# Antibody Fv binding to the GTPase-activating protein rrc-1

The target is rrc-1, a GTPase-activating protein from Caenorhabditis elegans; the sequence here may cover just one domain. The site is a patch of helices and adjoining loops that mixes charged, polar and hydrophobic side chains.

Target sequence: LELTDLYMRTGKKVPVIVEKCCASIEDQGIVTGIYRQCGIQSNIQRLRAKFDSGAEPDLHEFGQRDIYSVSSLLKQYFRQLPNPLFTYQAYPKLIEAFEKEDSLSEKVESLRFSLETMPEAHYRTAKFLMEHLTRLCKSKSLTDMTSKNLAIVWSPNLFRPPPTLNGADTHLLSGLNVHTAICDFFIENSESLF

Starting Fv: VH: QVQLVQSGSELKKPGASVKVSCKASGYTFTDYYMNWVRQAPGQGLEWMGEIDTDAGKPNYADDFTGRFVFSLDTSVSTAYLQISSLKAEDTAVYYCARQDLQDTGYYFDYWGQGTLVTVSS VL: DIVMTQSPDSLAVSLGERATINCKSSQSVLYQANNKNYLAWYQQKPGQPPKLLIYWASTRESGVPDRFSGSGSGTDFTLTISSLQAEDVAVYYCQQYYDWITFGQGTKLEIK

All structures and effects on binding described here are computed, not measured. Numbering is sequential along each chain. Antibody residues are marked VH or VL, and unmarked residues belong to the target. Each mutant is made from and compared with the baseline, the best design so far.

## CDR-L3 and the surface around Ser42

With VL Trp100 to Ser, predicted binding is essentially unchanged, and the baseline keeps tryptophan. Serine preserves the backbone hydrogen bond to Ser42 but gives up the ring's packing against Ser42, Gln45 and Arg46. New polar contacts to Arg46 from VH Tyr33, VH Gln99 and VH Asp103 may offset the loss.

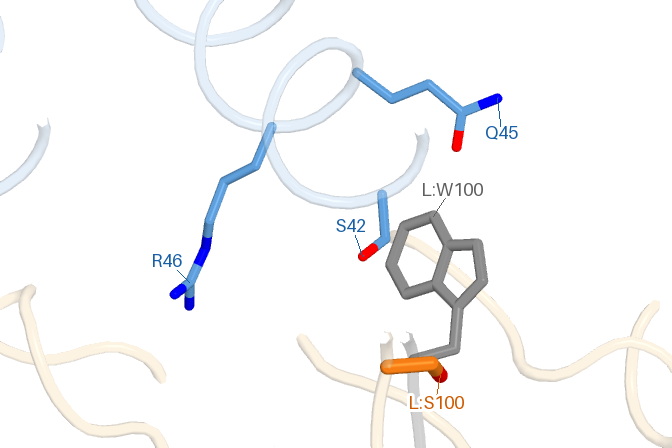
VL Trp100 to Ser beside Ser42, Gln45 and Arg46, with the old side chain gray, the new one orange and target residues blue. These views use one predicted model apiece and draw its polar contacts as dashes; some don't hold up in repeat predictions, and the text doesn't count them.

Next door, VL Asp99 to Asn slightly improves predicted binding and enters the baseline. The replacement removes a negative charge while keeping the shape. Both side chains only graze Gln41 and Ser42, so the contacts do not explain the gain.

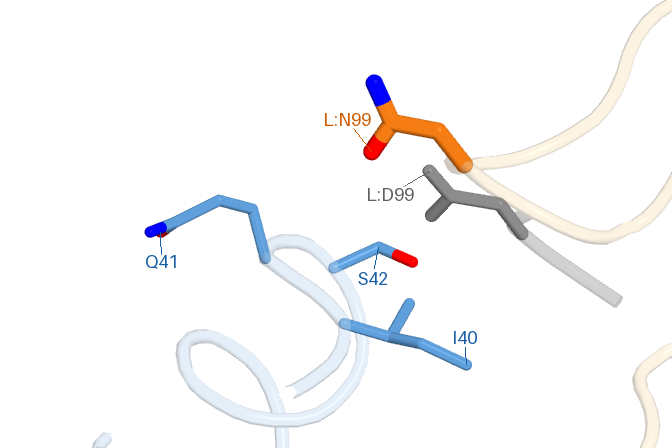
VL Asp99 to Asn, with Ile40, Gln41 and Ser42.

Pairing VH Thr104 to Gln in CDR-H3 with VL Trp100 to Asp greatly reduces predicted binding. In the baseline, the threonine rests on Phe62 and Arg65, and the tryptophan covers Ser42, Gln45 and Arg46. The mutant cannot be placed reliably on the target. Since serine is tolerated at VL position 100, loss of the ring alone seems an unlikely cause, but neither replacement is isolated here.

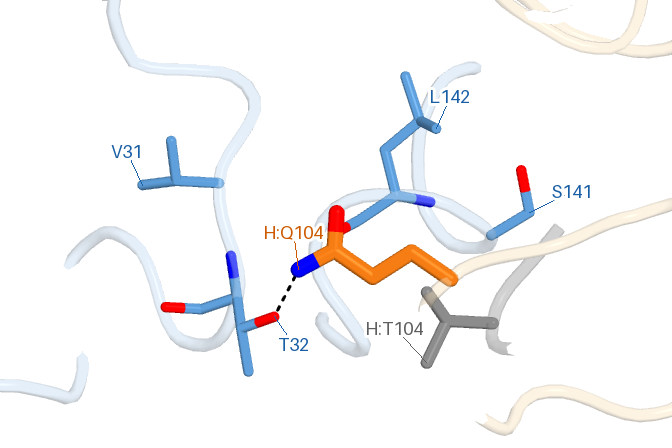
VH Thr104 to Gln, with the old binder laid onto the new pose and Val31, Thr32, Ser141 and Leu142 drawn.

## CDR-L1 and Ile40

VL Tyr38 to Leu sharply reduces predicted binding. The tyrosine lies against Ile40, a hydrophobic loop residue, whereas the mutant has no dependable pose. Leucine is also hydrophobic, so the ring's reach or flat shape may be what matters.

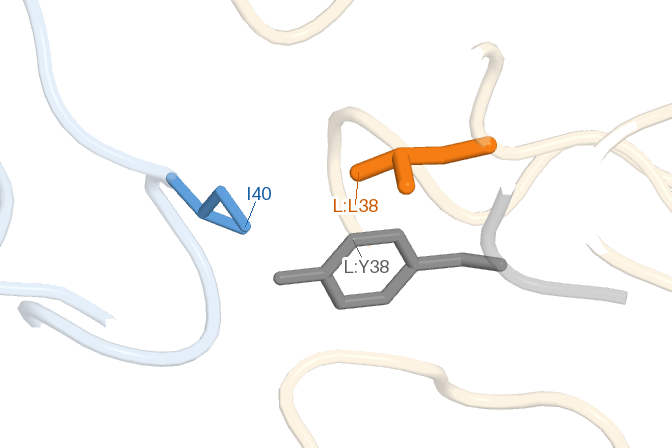
VL Tyr38 to Leu, with Ile40.

When VH Thr104 to Ile accompanies VL Tyr31 to Lys, predicted binding is greatly reduced. The threonine touches Phe62 and Arg65, while the tyrosine packs against Ile40 and Asp66 and hydrogen-bonds to the latter. A flexible, charged lysine may cover Ile40 poorly, but the mutant's placement is uncertain and either replacement could be responsible.

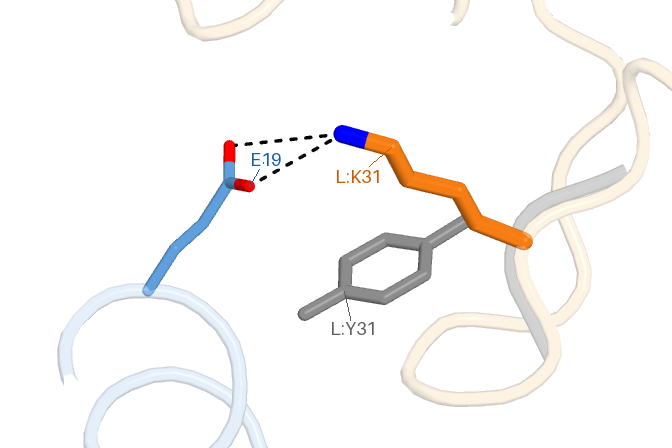
VL Tyr31 to Lys, with the old binder laid onto the new pose and Glu19 drawn.

## The VH loops, from Lys50 to Arg65

Together, VH Gln102 to Tyr and VH Thr104 to Leu improve predicted binding, and both are carried forward. These CDR-H3 positions keep their partners: the first makes a backbone hydrogen bond to Arg65, and the second lies against Phe62 and Arg65. Larger side chains may bury more nonpolar surface, though the credit cannot be divided.

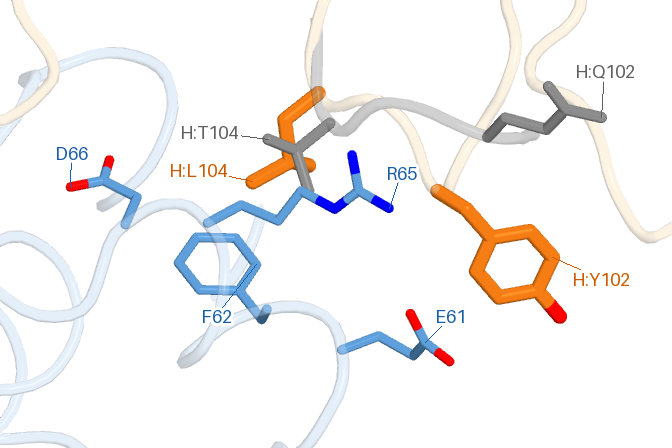
VH Gln102 to Tyr and VH Thr104 to Leu, with Glu61, Phe62, Arg65 and Asp66.

Combining VH Asp52 to Asn in CDR-H2 with the reversal VH Tyr102 to Gln reduces predicted binding. The aspartate's salt bridge to Lys50 and the tyrosine's backbone bond to Arg65 disappear as the Fv adopts a different pose, with the asparagine at Asp144 and Asn149. The charge pair may help hold the original orientation, although it is not tested alone.

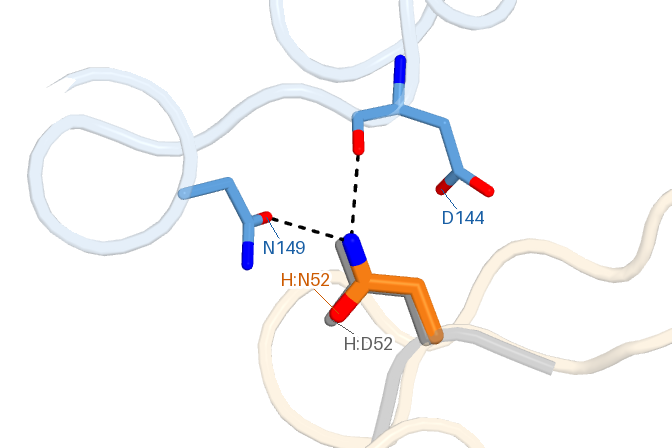
VH Asp52 to Asn, with the old binder laid onto the new pose and Asp144 and Asn149 drawn.

VH Leu101 to Phe improves predicted binding and joins the baseline. Leucine has no consistent partner at this CDR-H3 position, while phenylalanine reaches Arg46, Lys50 and Phe62. Its ring plausibly suits a surface formed by another aromatic ring and the hydrocarbon stems of two basic residues. VH Tyr102 also gains a hydrogen bond to the Asp58 backbone.

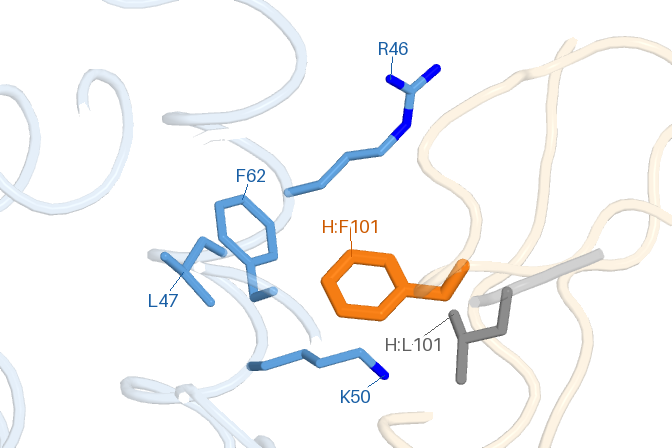
VH Leu101 to Phe, with Arg46, Leu47, Lys50 and Phe62.

For VH Leu104 to Gln, predicted binding is reduced. Leucine packs against Phe62, Arg65 and Asp66; glutamine keeps only the Arg65 packing and hydrogen-bonds to the Gln64 and Arg65 backbones. VH Phe101 also loses Lys50 and Phe62. The new polar bonds apparently do not repay the lost packing.

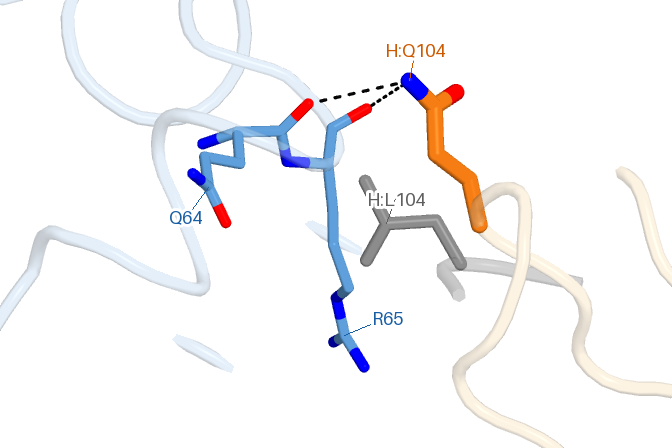
VH Leu104 to Gln, with the old binder laid onto the new pose and Gln64 and Arg65 drawn.

The mutant carrying VH Ala55 to His and VH Tyr102 to Asn shows reduced predicted binding. In CDR-H2, histidine meets the target's Ala55, whereas alanine only brushes Ser53. Asparagine merely skims Glu61 and Arg65, giving up the tyrosine's bond to the Asp58 backbone and its packing across Asp58, Glu61 and Phe62. That loss is a plausible cause, though histidine may contribute.

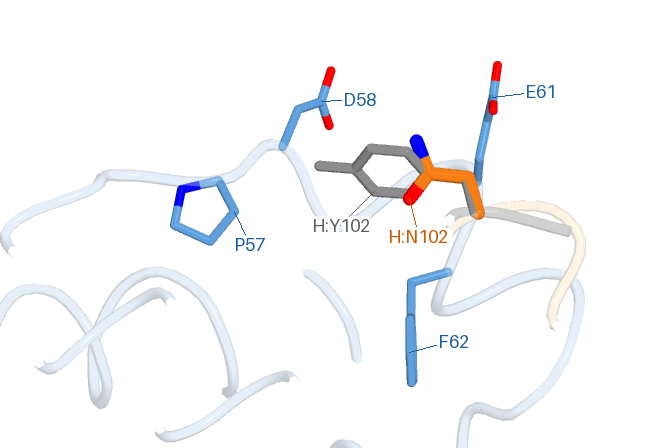
VH Tyr102 to Asn, with Pro57, Asp58, Glu61 and Phe62.

## CDR-L1 at Asp66 and Tyr68

On its own, VL Tyr31 to Leu greatly reduces predicted binding. Leucine still touches Ile40 and Asp66, but it loses Gly39 and has no hydroxyl to bond with Asp66. CDR-H3 contacts shift too, bringing VH Asp103 near the like-charged Glu61. Hydrophobic bulk alone appears insufficient here.

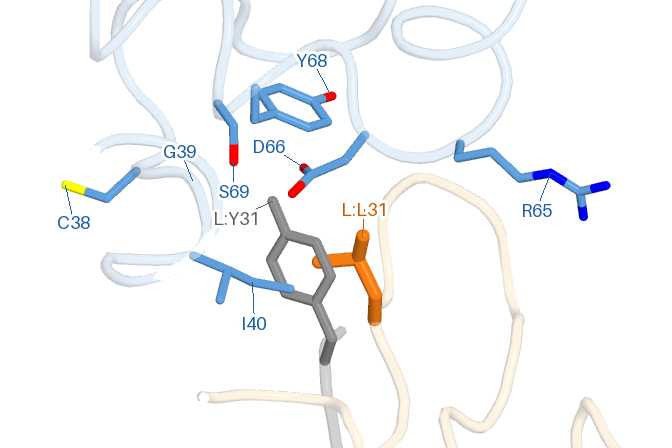
VL Tyr31 to Leu, with target residues including Gly39, Ile40 and Asp66.

With VH Ala55 to Thr and VL Ala33 to Pro, predicted binding is improved, and the pair becomes part of the baseline. Threonine turns a glancing contact with Ser53 into packing, while proline keeps alanine's contact with Tyr68 and adds Gln37. Either may fill spare room, and proline may also stiffen CDR-L1.

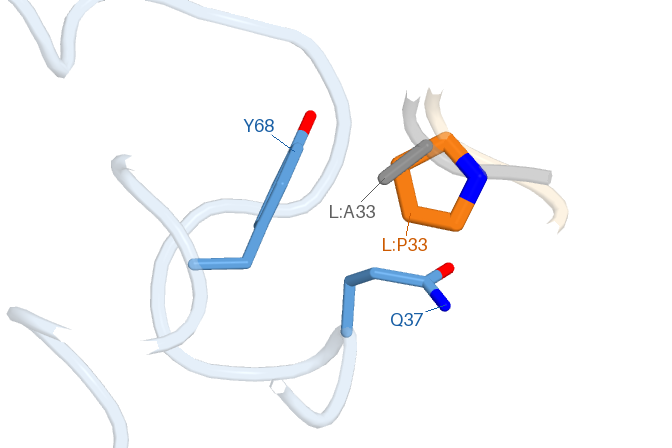
VL Ala33 to Pro, with Gln37 and Tyr68.

## VH residues around Arg46

VH Tyr106 to Ser in CDR-H3 leaves predicted binding about the same, so tyrosine stays. Ring packing against Arg46 gives way to a hydrogen bond with the same residue, apparently an even trade.

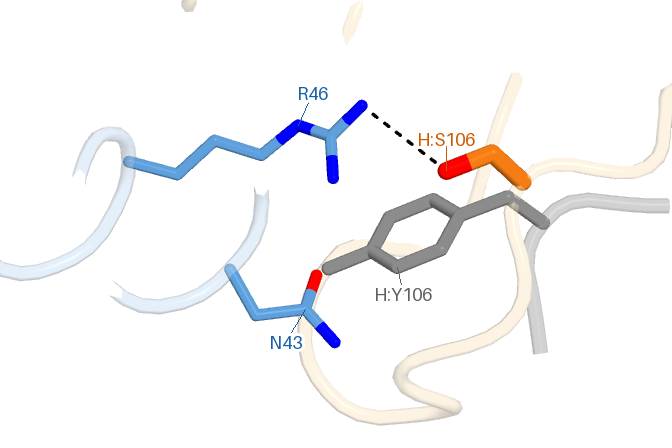
VH Tyr106 to Ser, with Asn43 and Arg46.

In CDR-H2, VH Glu50 to Gln strongly reduces predicted binding. A salt bridge and packing with Arg46 become just a hydrogen bond, and VH Phe101 loses Arg46 as well. New contacts with Lys50 do not compensate. Because the two side chains are similar in size, the missing charge is the likely cause.

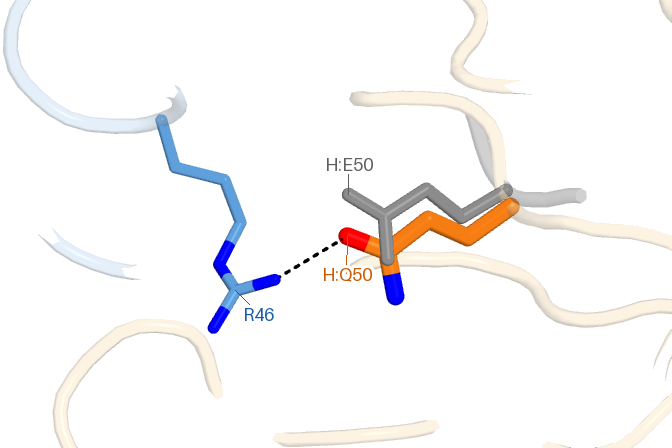
VH Glu50 to Gln, with Arg46.

After VH Gln99 to Glu, at the start of CDR-H3, predicted binding is reduced. Neither side chain holds a lasting contact with the target, and VH Phe101 moves off Arg46, Lys50 and Phe62 onto Glu61. A charge without a partner may disturb the loop, outweighing a new salt bridge from VH Asp54 to Lys50.

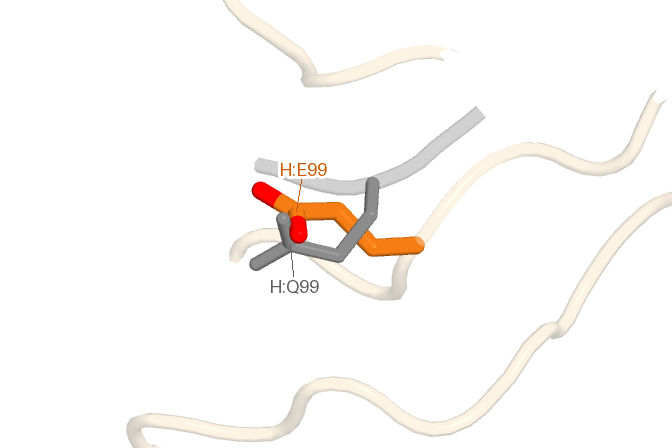
VH Gln99 to Glu, with no target residue close enough to draw.

After VH Gln99 to Asp, predicted binding is improved, and the replacement is kept. Unlike glutamine or glutamate, the shorter aspartate forms a salt bridge with Arg46, suggesting that the placement of the charge is decisive. VH Tyr106 gains contacts with Ser42, and VH Asp54 again pairs with Lys50.

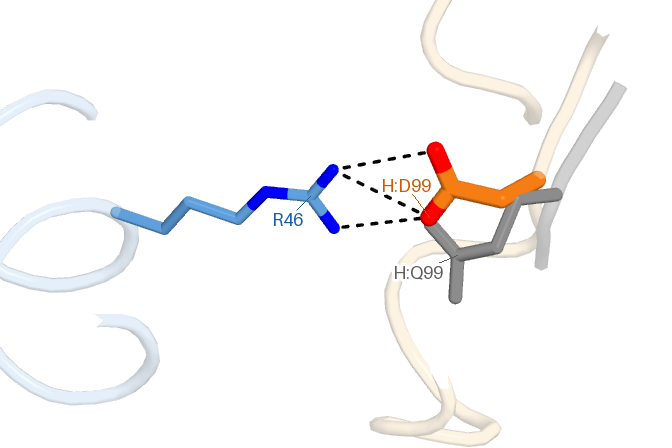
VH Gln99 to Asp, with Arg46.

## The whole interface

The best design carries VH Thr55, VH Asp99, VH Phe101, VH Tyr102, VH Leu104, VL Pro33 and VL Asn99. Its predicted binding is greatly improved over the start, and its interface is modelled with confidence.

Final Fv: VH: QVQLVQSGSELKKPGASVKVSCKASGYTFTDYYMNWVRQAPGQGLEWMGEIDTDTGKPNYADDFTGRFVFSLDTSVSTAYLQISSLKAEDTAVYYCARDDFYDLGYYFDYWGQGTLVTVSS VL: DIVMTQSPDSLAVSLGERATINCKSSQSVLYQPNNKNYLAWYQQKPGQPPKLLIYWASTRESGVPDRFSGSGSGTDFTLTISSLQAEDVAVYYCQQYYNWITFGQGTKLEIK

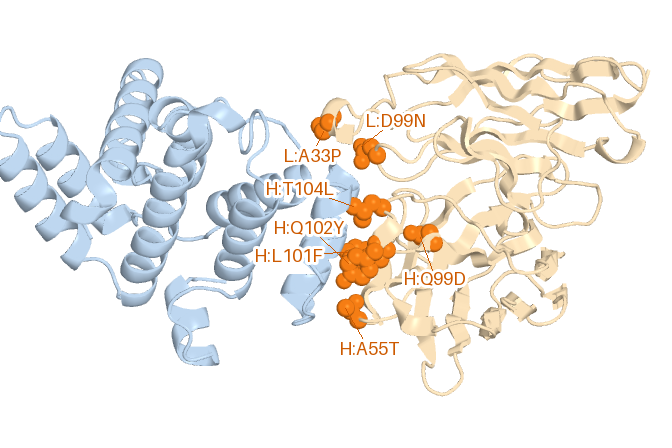
The final complex, with the target pale blue, the Fv pale orange and side chains that differ from the start as orange spheres.

The predictions favor acidic side chains that meet the target's basic helix face: VH Glu50 and VH Asp99 at Arg46, and VH Asp52 and VH Asp54 at Lys50. Around Phe62 they favor aromatic or hydrophobic cover from VH Phe101, VH Leu104 and probably VH Tyr102, which is never changed alone. At Ile40 they favor the rings of VL Tyr31 and VL Tyr38, the former also bonding to Asp66. The compact VH Thr55 and VL Pro33 help as a pair, while VL Trp100 and VH Tyr106 each tolerate serine.

The predictions argue against neutralizing VH Glu50, swapping either of those CDR-L1 tyrosines for leucine, trading packing at Phe62 for polar amides, and adding a charge that finds no partner.